# Nanobody substitutions against a muconolactone isomerase domain protein

The target is a muconolactone isomerase domain-containing protein from Geotalea uraniireducens, possibly a single domain of it. The binder is a nanobody.

Target sequence: MKAPGGEMLFLIIEKAIGQIPKEALEASGRCADYFAALKEKGKLKGNYHFAGIAGGAYILDVESNDELGETIIKSPFYKYTSRDIFPLMDERRLIEAEKIAAMN

Starting nanobody: QVQLVESGGGLVQPGGSLRLSCVDSRSLSNVVAMNWYRQAPGKERELVAALLLMNITVYADSVKGRFTISRDNAKNTVYLQMRDLKPEDTAVYYCNLKRSSKETRSPWGQGTQVTVSS

Here is the predicted structure of the unmutated complex.
């Protein structure tokens, strides 16, 4: 069960891998719809393409690791991409934690 | 009143190069696939290259390594750079853009003729 009042943020950096088959053409439209739906549900907080090279970065706001995994895997572009995943921390929470550590 | 304008075709010798251009009056920002097709006389129109979301590219096997698709968003232009051209590349080349997963295709333009002959 997720802790009350918290959301989990992740930065996902995706890159195209290998040769891309022509059926990816159909997936491109489905991928656009998928990310639009995520944005409408408040699950997608940012979505950017790399300038000049294939790939992009996006930020997911999810409730659990299971939701993170399912959201990434269900992307129509999942099988055409590799990715790095970085958990993110809010700056204010970082500052608060540093204050507590200094009192120790 | 939506019009795609293809240009850059011409007559070249085998081994030559051409760069095709596809200009749309509308912004490319909402395009989910940018496609080049070609059609030789008596043959079906076939996909040559596509530029998808995340700059993922797709190429027909017959043109892999010789053709490169790209875009210039500031000019609302999609390019097809063709190198090492062969007689079998002779065709009318058409550009087509897809702006949603449910989109019917944009009307085909007149295309641009590429002829590879000595």
């Amino acid at each position: 069960m997720k802790a009350p009042g918290g959301e989990m943020l992740f930065l996902i950096i995706e890159k195209a891998i290998g040769q891309i088959p022509k059926e990816a053409l159909e997936a491109s439209g489905r991928c656009a719809d998928y990310f639009a739906a995520l944005k409408e549900k408040g699950k997608l907080k940012g979505n950017y393409h790399f300038a000049g090279i294939a790939g992009g970065a996006y930020i997911l706001d999810v409730e659990s690791n299971d939701e993170l995994g399912e959201t990434i895997i269900k992307s129509p572009f999942y099988k055409y991409t590799s990715r790095d995943i970085f958990p993110l921390m809010d700056e204010r929470r970082l500052i608060e934690a540093e204050k507590i550590a200094a009192m120790n | 009143q939506v019009q795609l304008v293809e240009s850059g075709g011409g007559l070249v010798q085998p081994g030559g190069s051409l760069r095709l251009s596809c200009v749309d009056s509308r912004s490319l920002s909402n395009v989910v696939a940018m496609n080049w097709y070609r059609q030789a006389p008596g043959k079906e129109r076939e996909l040559v290259a596509a530029l998808l979301l995340m700059n993922i590219t797709v190429y027909a096997d017959s043109v892999k390594g010789r053709f490169t698709i790209s875009r210039d968003n500031a000019k609302n232009t999609v390019y097809l750079q063709m190198r090492d051209l062969k007689p079998e590349d002779t065709a009318v080349y058409y550009c087509n853009l897809k702006r949603s997963s449910k989109e019917t295709r944009s009307p085909w333009g007149q295309g641009t003729q590429v002829t590879v002959s000595s």

The site on the target combines a helical face that includes Leu25 and Ser28, strand residues such as Glu14 and Ala16, and loop residues such as Ile20 and Phe77. Numbering runs sequentially along each chain, without an antibody scheme.

All structures and outcomes here are computed, not measured. Each design is built on the current lead, the best so far, and compared with it.

## Design 1: Ala50Thr

The binder's Ala50, in CDR2, rests against target Leu25. Would threonine here hurt binding?

Result: Yes, it is predicted to hurt badly. No reliable bound arrangement emerges, so new contacts cannot be read. A branched, polar side chain may not fit where a methyl group did. Ala50 stays.

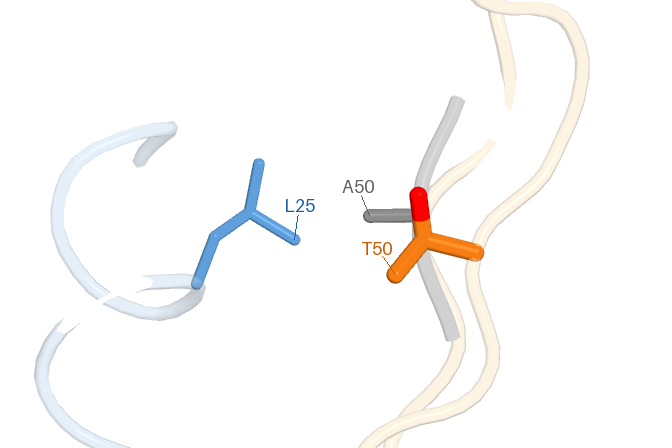
Ala50Thr beside target Leu25, with the old side chain gray, the new one orange and target residues blue. These views use one predicted model apiece and draw its polar contacts as dashes; the text counts only contacts that most of the models share.

## Design 2: Val58Tyr

Val58 of CDR2 lies against target Ile20 and Lys22. Is tyrosine favourable or unfavourable here?

Result: Favourable, the prediction says, and this becomes the current lead. The ring lies on target Lys22 and Leu25, probably offering their carbon chains a broad, flat surface. Binder Leu52 takes over the Ile20 contact, and the backbone of binder Tyr59 replaces Lys64 in hydrogen bonding to target Gln19.

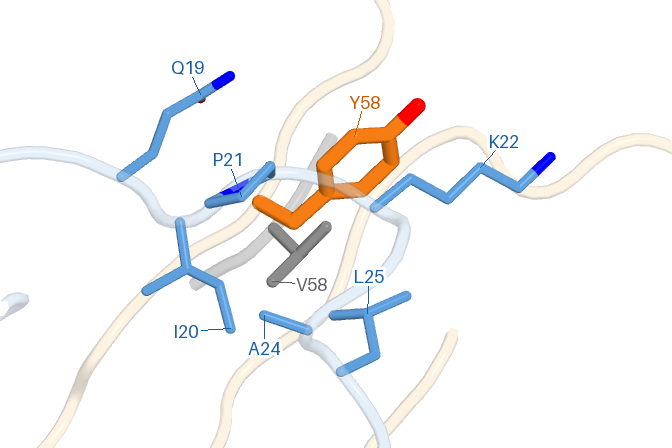
Val58Tyr near target Ile20, Lys22 and Leu25.

## Design 3: Leu53Phe

Leu53 of CDR2 touches target Cys31 and Ala32, and its backbone hydrogen bonds to Ser28. Would phenylalanine bind better or worse?

Result: Neither; predicted binding is similar. The ring keeps these interactions and adds contact with target Ser28 and Phe35. There seems to be room for bulk but little reward for it. The lead keeps leucine.

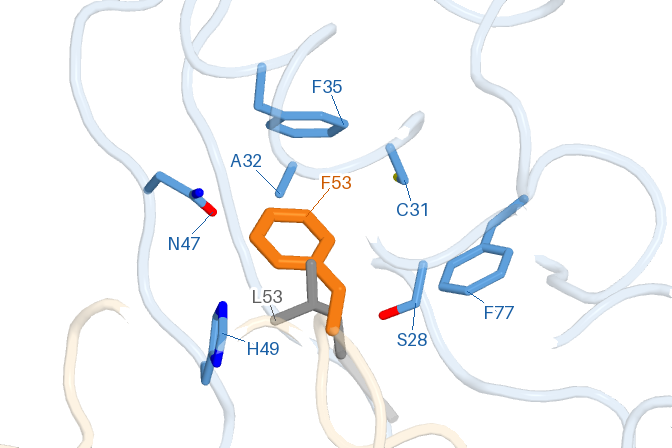
Leu53Phe near target Ser28, Cys31, Ala32 and Phe35.

## Design 4: Tyr58Gln

The binder's Tyr58 covers target Lys22 and Leu25. How would you characterise the effect of glutamine?

Result: Very unfavourable: predicted binding suffers greatly, and the complex cannot be modelled with confidence. A flexible amide is probably a poor replacement for a ring on this nonpolar patch. Tyr58 stays.

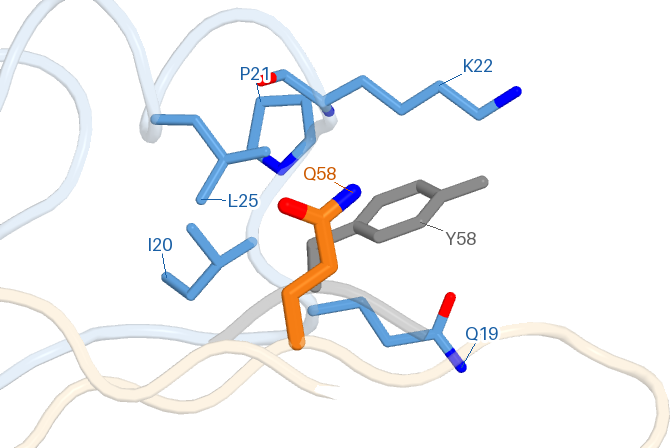
Tyr58Gln near target Ile20, Lys22 and Leu25.

## Design 5: Tyr59Asp

Tyr59 of CDR2 hydrogen bonds through its backbone to target Gln19. With aspartate, is binding tighter, looser or the same?

Result: Looser, as modelled, so Tyr59 stays. Asp59 only grazes Gln19 and the hydrogen bond is gone, although binder Leu53 picks up target Phe77. Aspartate has the same backbone atoms, so the tyrosine side chain may help hold that backbone in position.

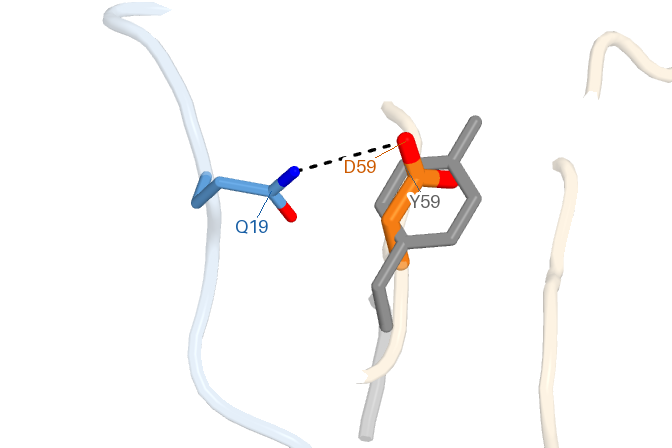
Tyr59Asp beside target Gln19.

## Design 6: Ile56Asp and Lys98Gln

Ile56 of CDR2 sits among target Ala16, Ile20 and Phe77, while Lys98 of CDR3 forms a salt bridge with target Glu26. Would aspartate at 56 and glutamine at 98 hurt binding?

Result: Yes, the predicted harm is large, and no dependable complex appears. Burying a charge among nonpolar residues is usually costly, and glutamine cannot form a salt bridge, but the pair leaves the blame unassigned. Neither substitution is kept.

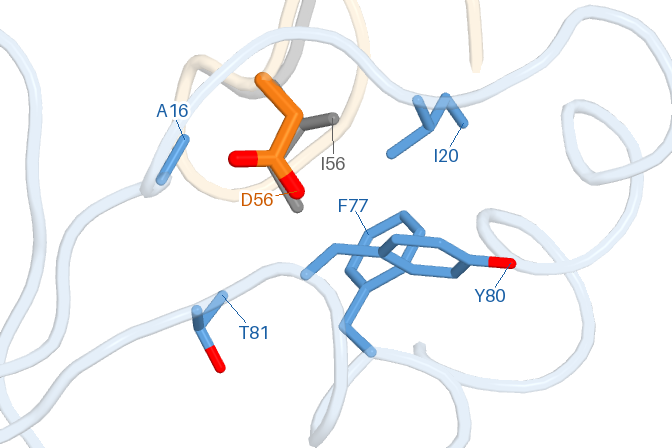
Ile56Asp, with the variant laid onto the earlier design's pose, near target Ala16, Ile20 and Phe77.

## Design 7: Ile56Tyr

The binder's Ile56 still occupies the pocket of target Ala16, Ile20 and Phe77. Is tyrosine favourable or unfavourable?

Result: Strongly favourable in the prediction, making this the current lead. Tyr56 keeps those contacts, reaches target Lys15, Ala54, Gly55 and Thr81, and both touches and hydrogen bonds to Glu14. The ring likely fills space that isoleucine leaves empty while delivering its hydroxyl to a polar partner.

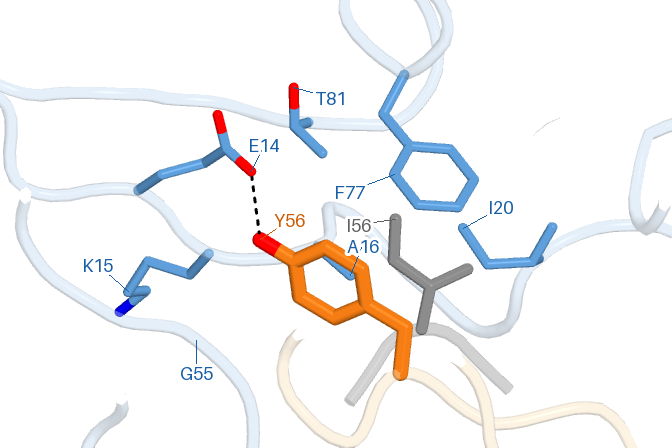
Ile56Tyr among target Glu14, Ala16, Ile20, Phe77 and Thr81.

## Design 8: Leu52Phe

Leu52 of CDR2 nestles against target Ile20, Leu25 and Ser28. Would the nanobody bind better or worse with phenylalanine?

Result: Much worse, according to the model. The ring adds target Ala24 and Phe77, but the backbones of binder Val32 and Leu53 lose their hydrogen bonds to Ser28, and binder Met54 leaves Glu14. The extra bulk probably wedges the loops away from the target, at a cost that new contacts cannot repay. Leu52 stays.

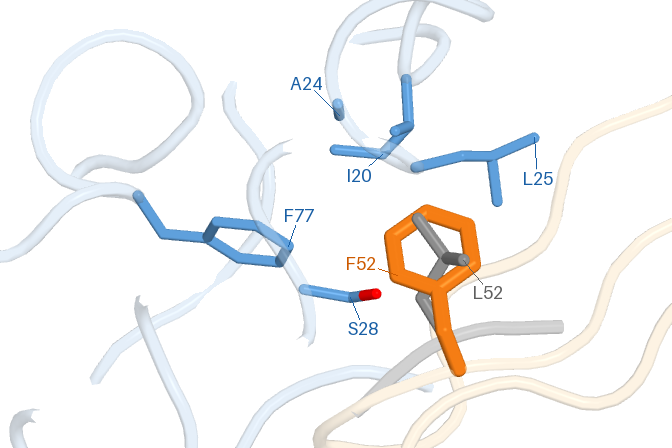
Leu52Phe among target Ile20, Ala24, Leu25, Ser28 and Phe77.

## Design 9: Thr57His

In the current lead, Thr57 of CDR2 makes a backbone-to-backbone hydrogen bond with target Ile20. What effect does histidine have?

Result: Neutral: predicted binding is essentially unaltered. The bond survives and His57 also touches target Gln19. The backbone appears to do the work here. The lead keeps threonine.

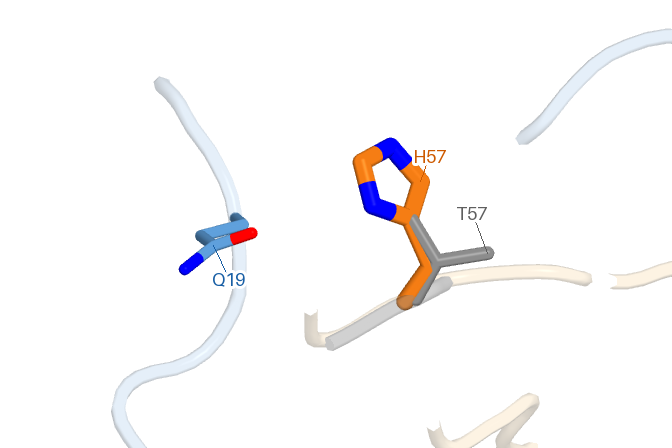
Thr57His beside target Gln19.

## Design 10: Met54Trp and Tyr56Ile

Met54 of CDR2 touches target Glu14, His49, Gly55 and Gly56, and pairs its backbone with Gly55. Binder Tyr56 fills its pocket and bonds to Glu14. With tryptophan at 54 and isoleucine at 56, is binding tighter, looser or the same?

Result: Looser, by prediction, and neither is kept. Trp54 holds the backbone bond and trades target Gly56 for Phe35 and Tyr58. Ile56 touches only Ala16, Ile20 and Phe77, and binder Lys98 loses its salt bridge. Undoing design 7 plausibly explains the decline, but tryptophan's own effect is not isolated.

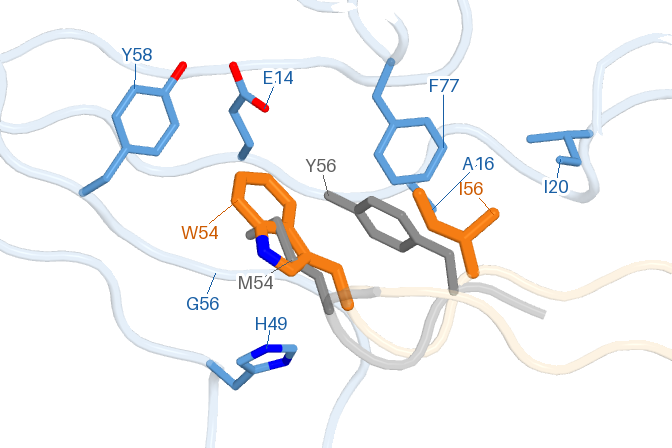
Met54Trp and Tyr56Ile near target Glu14, Ala16, Ile20, His49 and Phe77.

## Design 11: Ser100Tyr

Ser100 of CDR3 just brushes target Ala32 and Asp33. Would tyrosine hurt binding?

Result: Yes, it is predicted to hurt, so Ser100 stays. Tyr100 makes fuller contact with both residues, which leaves the decline unexplained by the contacts.

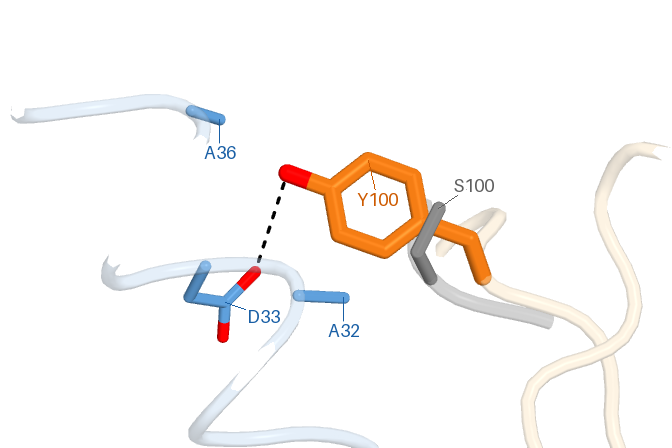
Ser100Tyr near target Ala32, Asp33 and Ala36.

## Design 12: Tyr58Ile

The binder's Tyr58 lies across target Lys22 and Leu25. Is isoleucine favourable or unfavourable?

Result: Unfavourable, as computed. Ile58 touches both residues plus Ile20 and Pro21, yet binder Leu52 loses Ile20, and binder Thr57 and Tyr59 lose their backbone bonds to Ile20 and Gln19. Being nonpolar seems insufficient: the ring's shape may let its neighbours settle against the target loop. Tyr58 stays.

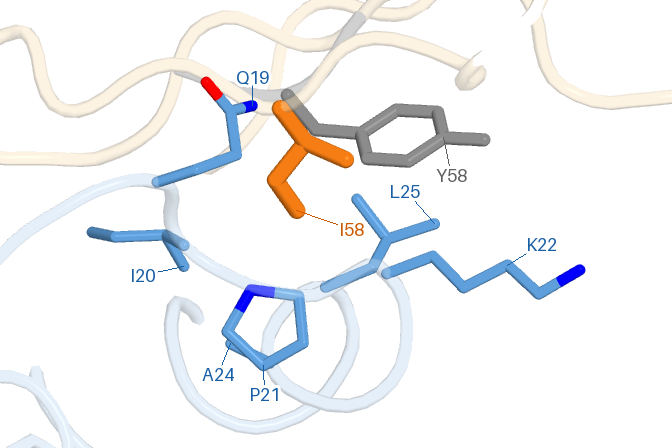
Tyr58Ile near target Ile20, Pro21, Lys22 and Leu25.

## Design 13: Tyr56Gln

The binder's Tyr56 reaches from target Ile20 and Phe77 to its hydrogen bond partner, Glu14. Would glutamine bind better or worse?

Result: Far worse, the model indicates. Gln56 retains only Ala16, Ile20 and Phe77 and makes no bond to Glu14. It probably underfills the pocket while placing a polar amide among nonpolar residues. Tyr56 stays.

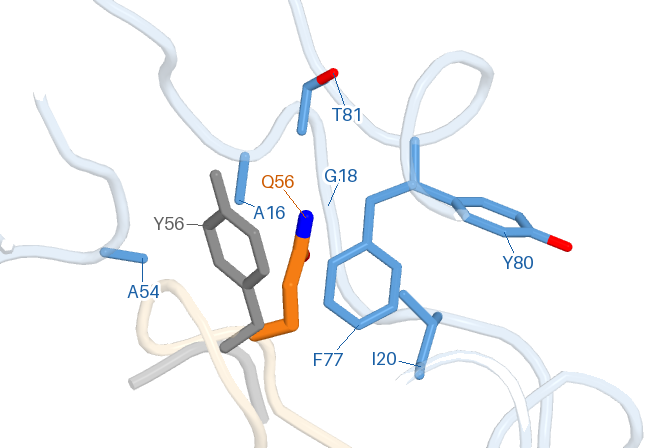
Tyr56Gln near target Ala16, Ile20, Phe77 and Thr81.

## Design 14: Tyr58Gln with Tyr56 present

Binder Tyr58 still rests on target Lys22 and Leu25, but unlike in design 4, the current lead carries Tyr56. What does glutamine at 58 do now?

Result: It is very unfavourable: predicted binding drops sharply. This time a complex is modelled, with Gln58 touching target Ile20 and Lys22 and leaving Leu25 to binder Leu47 in the framework. Valine, isoleucine and glutamine all trail tyrosine, suggesting that this patch prefers a ring. Tyr58 stays.

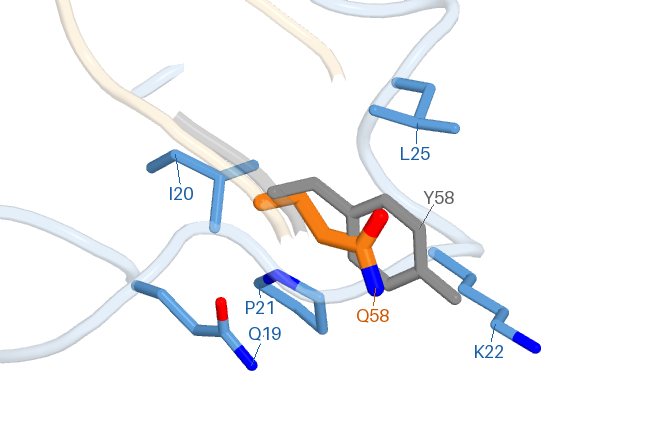
Tyr58Gln beside target Ile20, Lys22 and Leu25.

## Design 15: Leu53Val and Met54Arg

Binder Leu53 touches target Cys31 and Ala32, while binder Met54 lies against Glu14, His49, Gly55 and Gly56. With valine at 53 and arginine at 54, is binding tighter, looser or the same?

Result: Tighter, by prediction, and both enter the current lead. Val53 touches target Ser28, Cys31 and Phe77. Arg54 forms a salt bridge with Glu14, hydrogen bonds to Asn47 and the backbone of Tyr48, and lies against the target's Gly55 and Tyr58. The backbone bonds to Ser28 and Gly55 persist. A positive charge suits this acidic, polar corner, but neither substitution is tested alone, so the credit belongs to the pair.

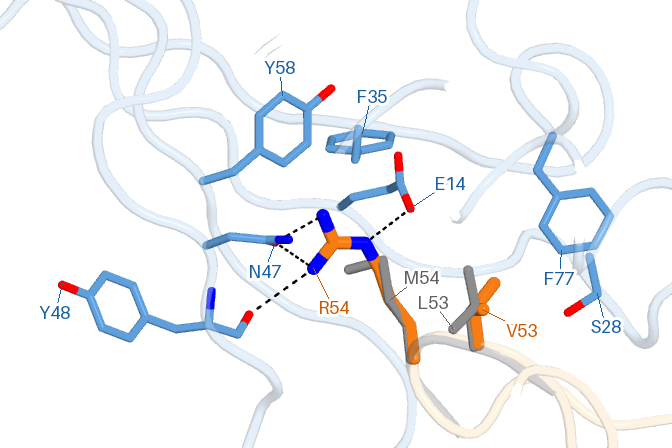
Leu53Val and Met54Arg near target Glu14, Ser28, Asn47, Tyr48 and Phe77.

## Design 16: Ser101Asn

Ser101 of CDR3 touches target Gly29 and hydrogen bonds to Asp33. Would asparagine hurt binding?

Result: No, the model suggests no real effect. Asn101 has no lasting contact with the target, so serine's interactions probably contribute little. The lead keeps serine.

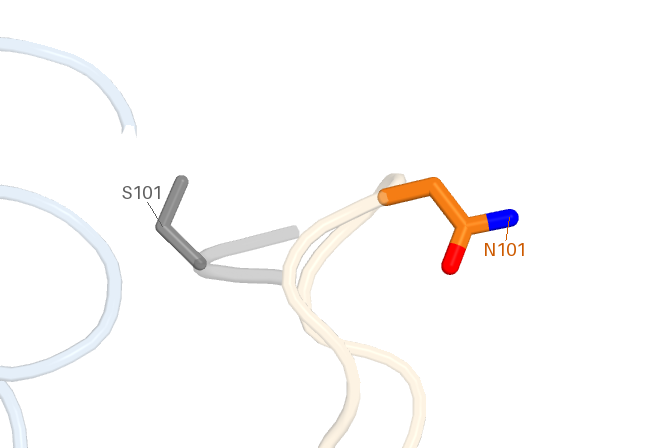
Ser101Asn, with the old binder laid onto the new pose and no target residue close enough to draw.

## Design 17: Thr57Asn

The binder's Thr57 pairs its backbone with that of target Ile20. Is asparagine favourable or unfavourable?

Result: Neither; the prediction looks neutral. The bond remains and binder Leu52 gains contact with target Phe77. As with histidine, the side chain seems to matter little. Thr57 stays.

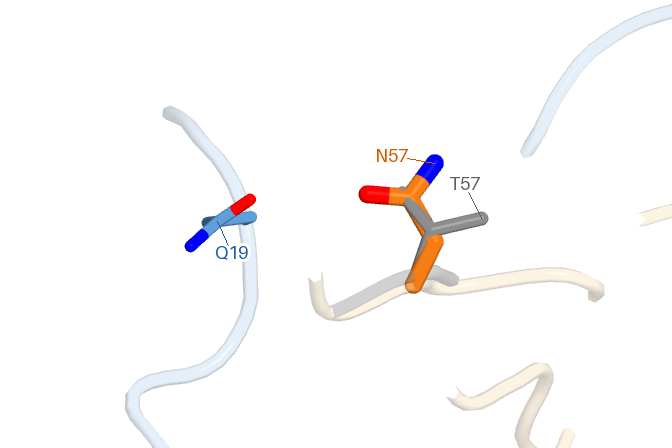
Thr57Asn beside target Gln19.

## The final design

Design 15 is the best overall, carrying Leu53Val, Met54Arg, Ile56Tyr and Val58Tyr. It is predicted to bind far better than the start, with a confidently modelled interface.

Final nanobody: QVQLVESGGGLVQPGGSLRLSCVDSRSLSNVVAMNWYRQAPGKERELVAALLVRNYTYYADSVKGRFTISRDNAKNTVYLQMRDLKPEDTAVYYCNLKRSSKETRSPWGQGTQVTVSS

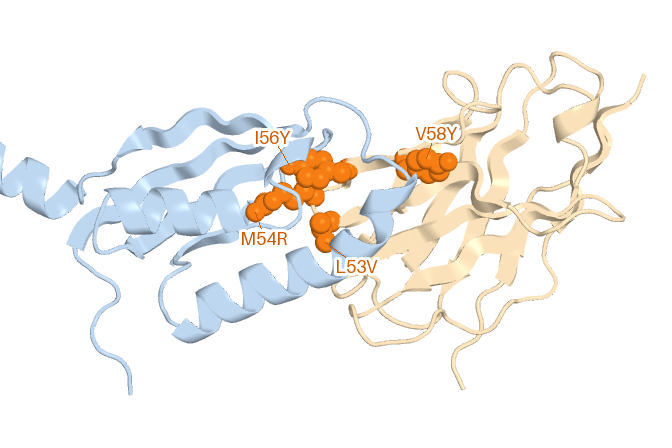
The final complex, with the target pale blue, the binder pale orange and side chains that differ from the start as orange spheres.

## What this target wants from a binder

The predictions favour an interface carried by CDR2. Binder position 56 does best with tyrosine, its ring among target Ala16, Ile20 and Phe77 and its hydroxyl at Glu14. Position 58 also prefers tyrosine, laid over target Lys22 and Leu25. Arginine at 54, facing target Glu14 and Asn47, is favoured together with valine at 53.

The favoured designs keep a small alanine at 50, leucine at 52 and tyrosine at 59, along with backbone hydrogen bonds to target Gln19, Ile20, Ser28 and Gly55. Binder positions 57 and 101 tolerate the polar replacements tried, and 53 accepts phenylalanine.

The predictions discourage threonine at 50, phenylalanine at 52, glutamine or isoleucine at 56 or 58, aspartate at 59, tyrosine at 100, and the pairing of Asp56 with Gln98. They favour added bulk where it fills open space and leaves the neighbouring backbone hydrogen bonds intact.